The target is a bacteriocin immunity protein from Lewinellaceae.

Target sequence: MSINEILQAQFLEVVENQLRMDDPAETRLTLERLEQAGYSRQDSKKMISACVAVAIADTLSSNEPFDEARYIKNLNRLPDLPE

Starting nanobody, numbered sequentially along the chain: EVQLQASGGGLVQAGGSLRLSCAASGRTVSNGIMAWFRQAPGKEREFVTAIFSSGKIISYTDSVKGRFTISRDNAKNTVYLEMNSLKPEDTAVYYCATYRFEVVDEGDLEVTYEYWGQGTQVTVSS

The predicted pose of the binder on its target:
């Protein structure tokens, strides 16, 4: 299993935990929006997980806590890639 | 430049415990992902576990789940692997490493290995 696969799976797990806890609620709302737009549930979760990945990479470079506001902004941009 | 040194390996009987350390020297490693890999004789290097600089644990490979615990001490720039209930199958050279990643086209990850440490031998006798 490559490190890419490991990291992608880990970020998907974060998405799954957010959905299970409904925290933040924007993750569920985004998933529903993407599914209604015609994306499969799995593709929608992958897109959301990319937003998780960007947010976590940012914390690694800046030593700042998870930026939830930026995360939510990127969710609203999907299916466009996060910034 | 960052240098990583894994230590704490040794010979232990099955069912025993060991604590591995991965000390980083240099700058900024405390801000990255730290991971443990292992390589058994004749096998490919495999992922064991990883931890973010925040202390949030990324995952454990299934074969070590419930037996191994990763932690970090950012003040010491050190990551630990507590290995309990050791089995002969855990015999390997254990490596620590740092990683970076970027999100690229279609939401895929591109991972760059930044630095790898020298390994420490763990041998579990039956």
């Amino acid at each position: 299993m490559s490190i890419n696969e490991i990291l992608q799976a880990q970020f998907l797990e974060v998405v799954e935990n957010q959905l299970r806890m409904d925290d933040p609620a924007e993750t569920r709302l985004t998933l529903e929006r993407l599914e209604q737009a015609g994306y499969s549930r799995q593709d929608s979760k992958k897109m959301i997980s990319a937003c998780v990945a960007v947010a976590i990479a940012d914390t690694l470079s800046s030593n700042e806590p998870f930026d939830e506001a930026r995360y939510i902004k990127n969710l609203n941009r999907l299916p466009d890639l996060p910034e | 430049e960052v240098q990583l040194q894994a230590s704490g390996g040794g010979l232990v009987q099955a069912g025993g415990s060991l604590r591995l350390s991965c000390a980083a020297s240099g700058r900024t490693v405390s801000n990255g992902i730290m991971a443990w890999f292992r390589q058994a004789p004749g096998k490919e290097r495999e992922f064991v576990t990883a931890i973010f600089s925040s202390g949030k644990i990324i995952s454990y490979t299934d074969s070590v789940k419930g037996r191994f615990t990763i932690s970090r001490d950012n003040a010491k720039n050190t990551v630990y692997l507590e290995m309990n209930s050791l089995k002969p199958e855990d015999t390997a050279v254990y490596y620590c490493a740092t990683y970076r990643f970027e999100v690229v086209d279609e939401g895929d990850l591109e991972v760059t290995y930044e630095y790898w440490g020298q390994g420490t031998q763990v041998t579990v006798s039956s």

All structures and binding effects described here are computational predictions, not measurements.

The first mutant combines S53D, S59N, D105N and L109Q. Binder S53, S59 and D105 only graze the target, whereas L109, in CDR3, packs against target L7, Q8 and F11 and makes a backbone hydrogen bond to N4. The mutant is predicted to bind worse than the starting design, our initial baseline. It has no reliable pose, and I suspect the polar glutamine on a hydrophobic patch, though the other mutations may contribute.

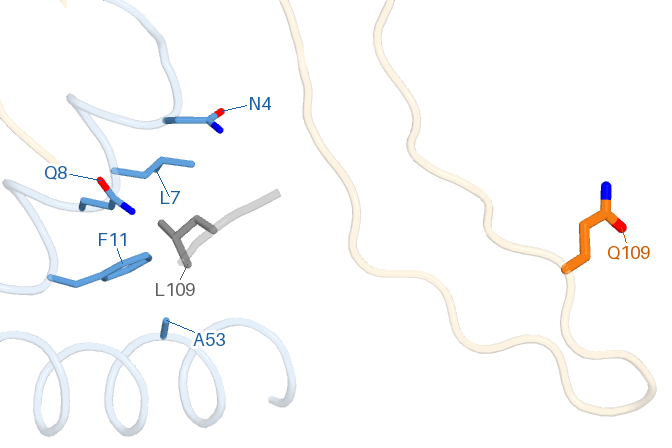
L109Q laid onto the earlier pose near target L7, Q8 and F11, with the old side chain gray, the new one orange and target residues blue. In every panel, a dashed line is a polar contact in that particular model; the discussion ignores those that don't recur across predictions.

N31Y and G32R alter neighboring CDR1 residues that both brush target L60. By the score, this mutant is level with the baseline, which stays. Y31 still only brushes L60, while R32 forms a salt bridge with target D58 and a hydrogen bond to the A57 backbone. Such exposed polar contacts may barely repay the cost of displacing water.

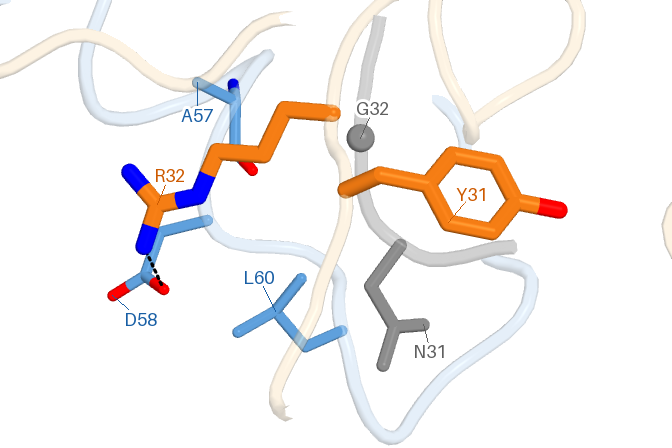
G32R and N31Y near target A57, D58 and L60, with the old binder laid onto the new pose.

Next come Y99L and L109V in CDR3, where Y99 rests on target I3 and L109 on L7, Q8 and F11. Predicted binding is better, and this becomes the baseline. Both smaller side chains keep those partners, although binder I58 loses target Q10. Compact aliphatic groups may fit this helix more comfortably, but the contacts do not reveal which mutation helps.

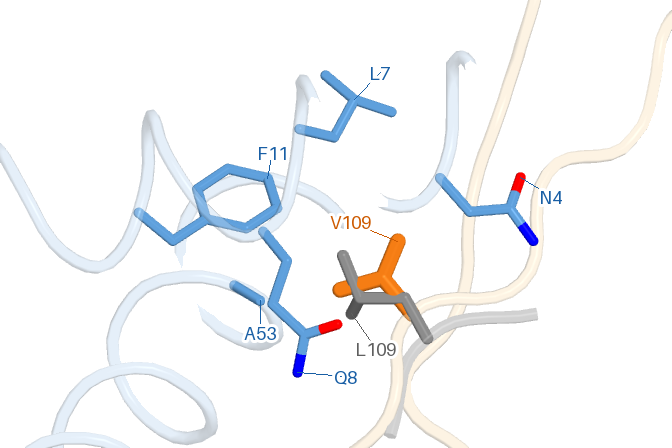
L109V with target N4, L7, Q8, F11 and A53.

F101D comes paired with D108G. Binder F101 covers target L7, F11, A53, I56, A57 and L60, and D108 forms a salt bridge with K46. The mutant is far inferior by the score, with no dependable pose. A carboxylate on this nonpolar surface is probably very costly, and glycine also removes the partner for K46.

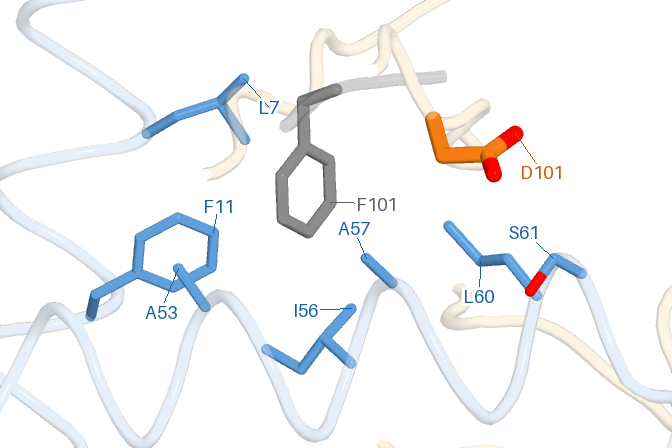
F101D with target L7, F11, A53, I56, A57 and L60.

G32Q and V109A replace a glycine that skims target L60 and the valine seated on L7, Q8 and F11. The prediction is for much worse binding, and no pose can be trusted. Since position 32 has already accommodated arginine, the likelier cause is alanine being too small to cover the patch.

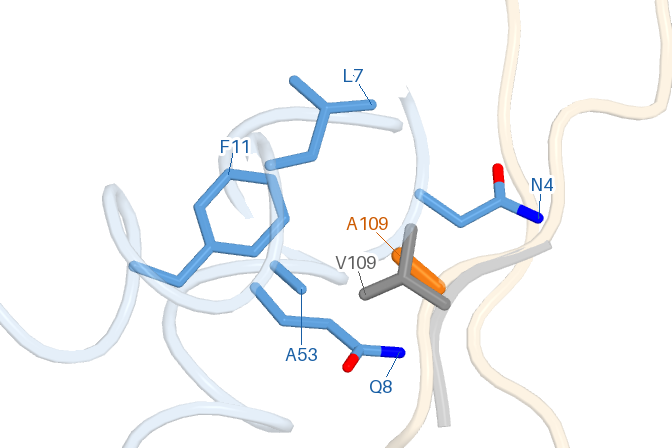
V109A with target N4, L7, Q8, F11 and A53.

In F101T with Y113H, the mutations fall on the phenylalanine spanning two target helices and a tyrosine lightly touching target I3. This mutant is inferior by the score. The pose shifts, T101 merely grazes L7, and H113 makes no steady contact; binder V103 and V109 also lose target A53 and L7, respectively. Threonine presumably cannot fill the ring's space.

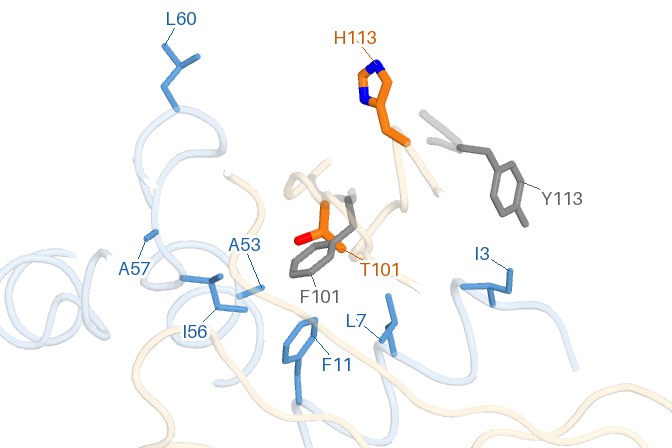
F101T and Y113H with target I3, L7, F11, A53 and A57.

V104P, on its own, changes a CDR3 residue that just reaches target L81. It is predicted to bind worse. Proline makes no lasting contact, but so small a loss explains little; its constrained backbone may disturb the loop.

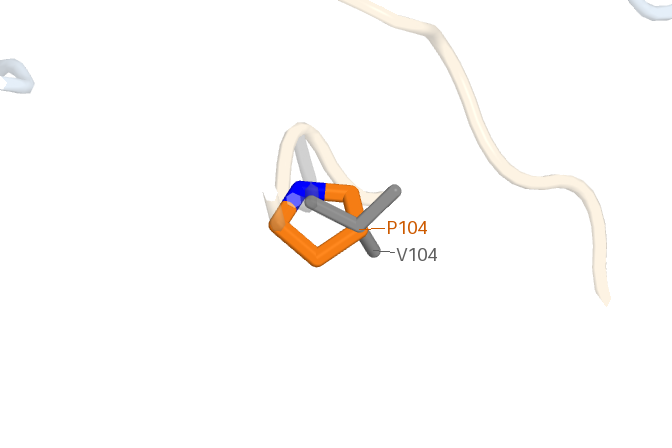
V104P, with no target residue close enough to be drawn.

V109S changes only the valine lying against target L7, Q8 and F11. The score puts it far below the baseline, and it yields no credible pose. Here the loss belongs to position 109 alone, which suggests that it needs nonpolar bulk and supports my suspicion of glutamine and alanine.

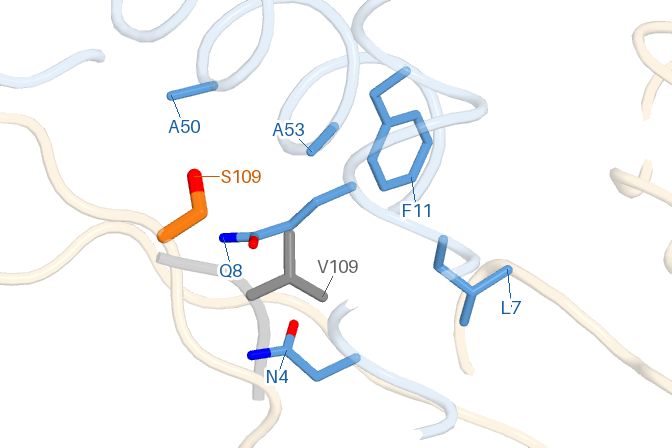
V109S with target N4, L7, Q8, F11 and A53.

I58T is a single mutation in CDR2, where the isoleucine now packs against target L7. The mutant is far superior by the score and takes over as the baseline. T58 sits lightly by target V14 and N17, and binder I57 gains packing on V14, although binder D62 approaches the like-charged target E13. The smaller, more polar residue may let CDR2 settle further along the helix, so that the benefit comes through its neighbor.

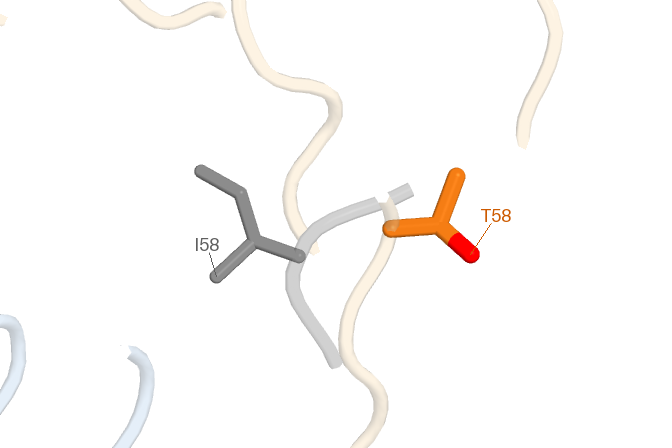
I58T with the old binder laid onto the new pose, and no target residue close enough to be drawn.

Another mutant carries N31R, F101Y, V109Y and V111I. Binder N31 grazes target L60 and N63, F101 fills its hydrophobic site, V109 lies on L7 and F11, and V111 contacts I3, N4 and L7. Together the mutations are predicted to bind far worse. Y101 hydrogen-bonds to the backbone of target A53 and A57 but loses packing on I56 and L60. Y109 reaches A53, I111 keeps only I3, R31 stays peripheral, and the salt bridge from binder D108 to target K46 disappears. The larger side chains may collectively crowd the interface.

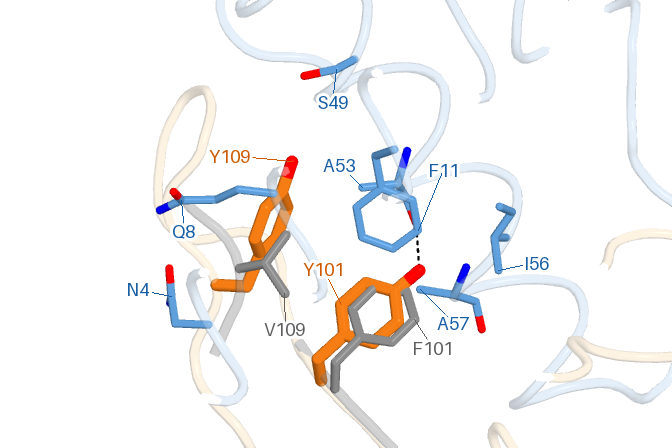
F101Y and V109Y with target Q8, F11, A53, I56 and A57.

T58N, F101E, G107V and V109T are tested together. Binder T58 is near target V14 and N17, G107 skims Q8, A50 and L81, and F101 and V109 share L7 and F11. The result is far inferior by the score, without a reliable pose. Charge at 101 and a hydroxyl at 109 could account for that, leaving little to conclude about the other mutations.

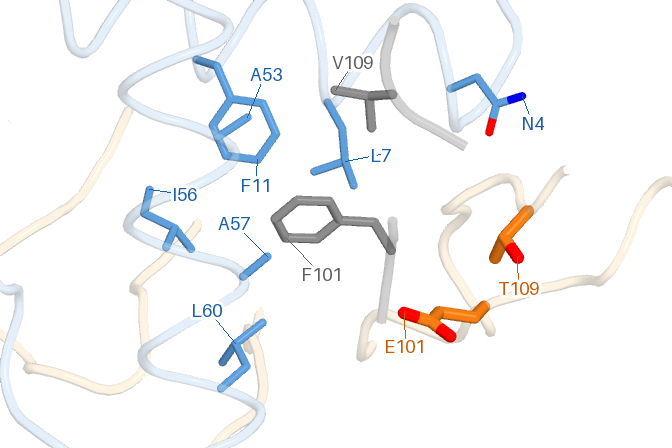
F101E and V109T laid onto the earlier pose, near target L7, F11, A53 and A57.

K56G and E106Y involve a CDR2 lysine with no steady target contact and a CDR3 glutamate at the edge of target K46 and L81. Binding is predicted to be much worse. Y106 packs on target K46, M47 and L81 and hydrogen-bonds to the P79 and L81 backbone, but the pose shifts, and binder I33, F37 and F47 lose target L7, I6 and Q10, respectively. The tyrosine may gain its contacts by pulling the binder out of place, or glycine may loosen CDR2.

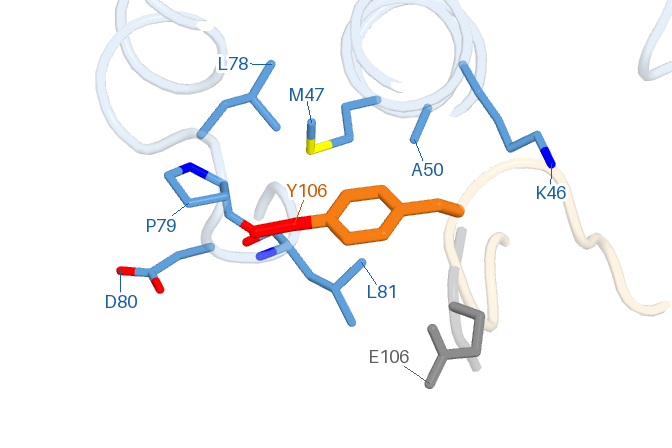
E106Y with target K46, M47, P79 and L81.

With N31K and V111I, the original residues are the asparagine beside target L60 and N63 and the valine against I3, N4 and L7. The pair scores as inferior to the baseline. I111 retains the valine's contacts and K31 still grazes L60, so the contacts offer no clear explanation.

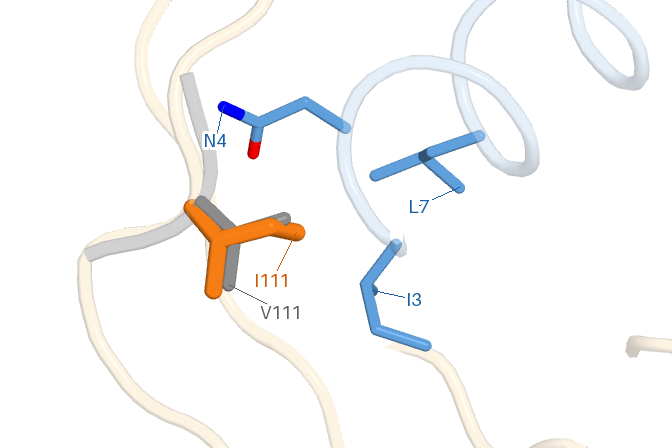
V111I with target I3, N4 and L7.

N31M, G32L, F101V and D108H change two CDR1 residues near target L60, the central phenylalanine and the partner of target K46. This combination is predicted to bind far worse. V101 packs only on A57, H108 just brushes Q8, binder V109 loses L7, and the new CDR1 side chains add little. Hydrophobicity at 101 seems insufficient without size, though the lost salt bridge may also matter.

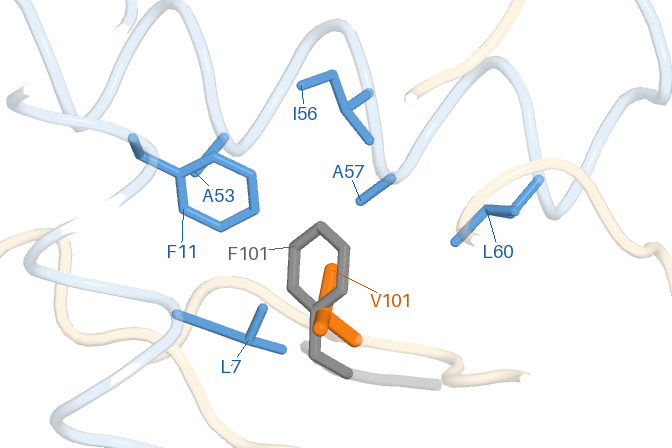
F101V with target L7, F11, A53, I56, A57 and L60.

Now take S30G, S53D, G107V and D108E. Binder S30 has no steady contact, S53 grazes target T59, G107 skims Q8, A50 and L81, and D108 pairs with K46. Superior by the score, this mutant becomes the baseline. V107 packs on target K46, A50 and L81 and makes a backbone hydrogen bond to Q8, E108 keeps the salt bridge, and G30 and D53 remain marginal. Binder E106 also gains packing on L81, and T58 a backbone hydrogen bond to N17. Valine plausibly fills space that glycine left empty, although it is not tested alone.

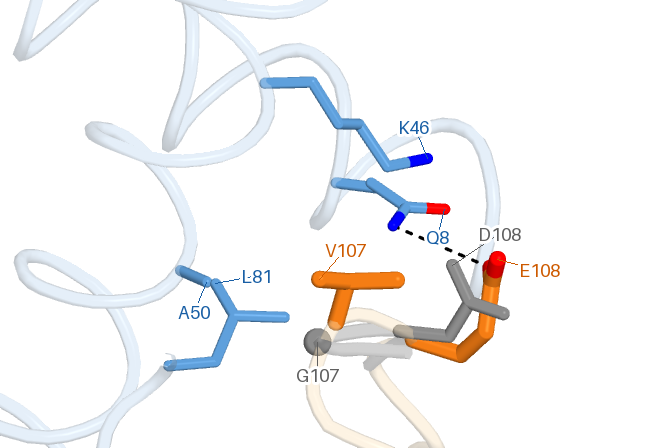
G107V and D108E with target Q8, K46, A50 and L81.

G30S and E108D revert two of those mutations, at a glycine brushing target N63 and the glutamate paired with K46. Predicted binding is essentially unchanged, so the baseline stands. S30 hydrogen-bonds to N63, while D108 only grazes Q8 and K46. These effects could cancel, but the result points to G107V or S53D as the source of the preceding gain, and the contacts favor G107V.

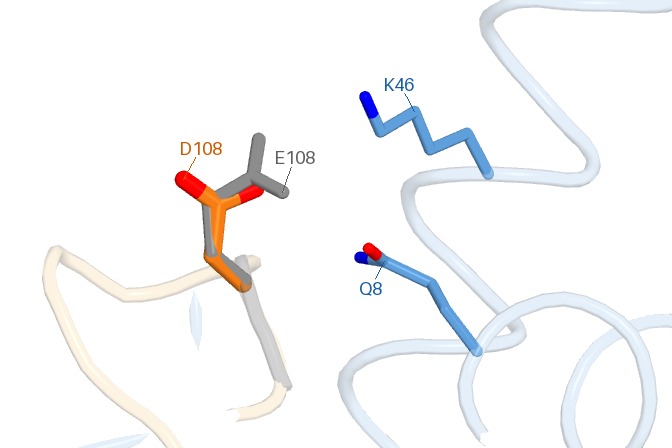
E108D with target Q8 and K46.

The best design carries S30G, S53D, I58T, Y99L, G107V, D108E and L109V. It has a confidently modelled interface and is predicted to bind far better than the starting nanobody.

Final sequence: EVQLQASGGGLVQAGGSLRLSCAASGRTVGNGIMAWFRQAPGKEREFVTAIFDSGKITSYTDSVKGRFTISRDNAKNTVYLEMNSLKPEDTAVYYCATLRFEVVDEVEVEVTYEYWGQGTQVTVSS

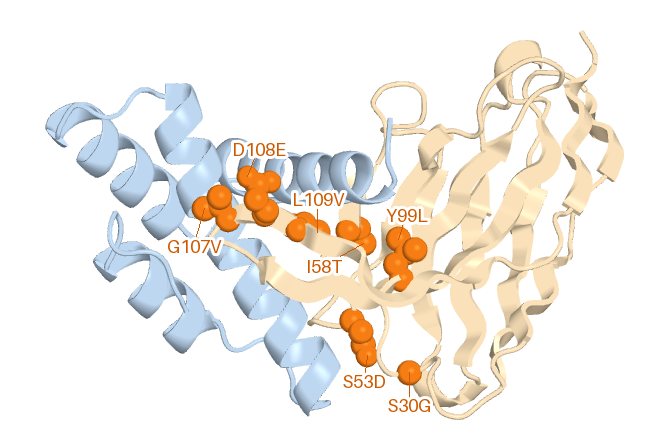
The final complex, with the target pale blue, the binder pale orange and side chains that differ from the start as orange spheres.

For this target, the predictions favor close hydrophobic coverage of L7, F11, A53, I56 and A57. Binder position 101 does best as phenylalanine; every mutant replacing it fares worse, though always with other mutations present. Position 109 suits valine or leucine, and the evidence against serine is direct. Binder L99 and V111 cover target I3, framework F37 and F47 cover I6, and F52 and I57 pack around V14 and I56. Threonine is clearly preferred to isoleucine at binder 58, and valine at 107 appears to suit target K46, A50 and L81. An acidic residue at 108 can pair with K46, though that salt bridge may be dispensable.

The predictions argue against small or polar residues at 101 and 109, charge at 101, proline at 104, and enlarging several core side chains at once. Extra contacts at the rim bring no reliable predicted gain, particularly when the pose shifts along with them.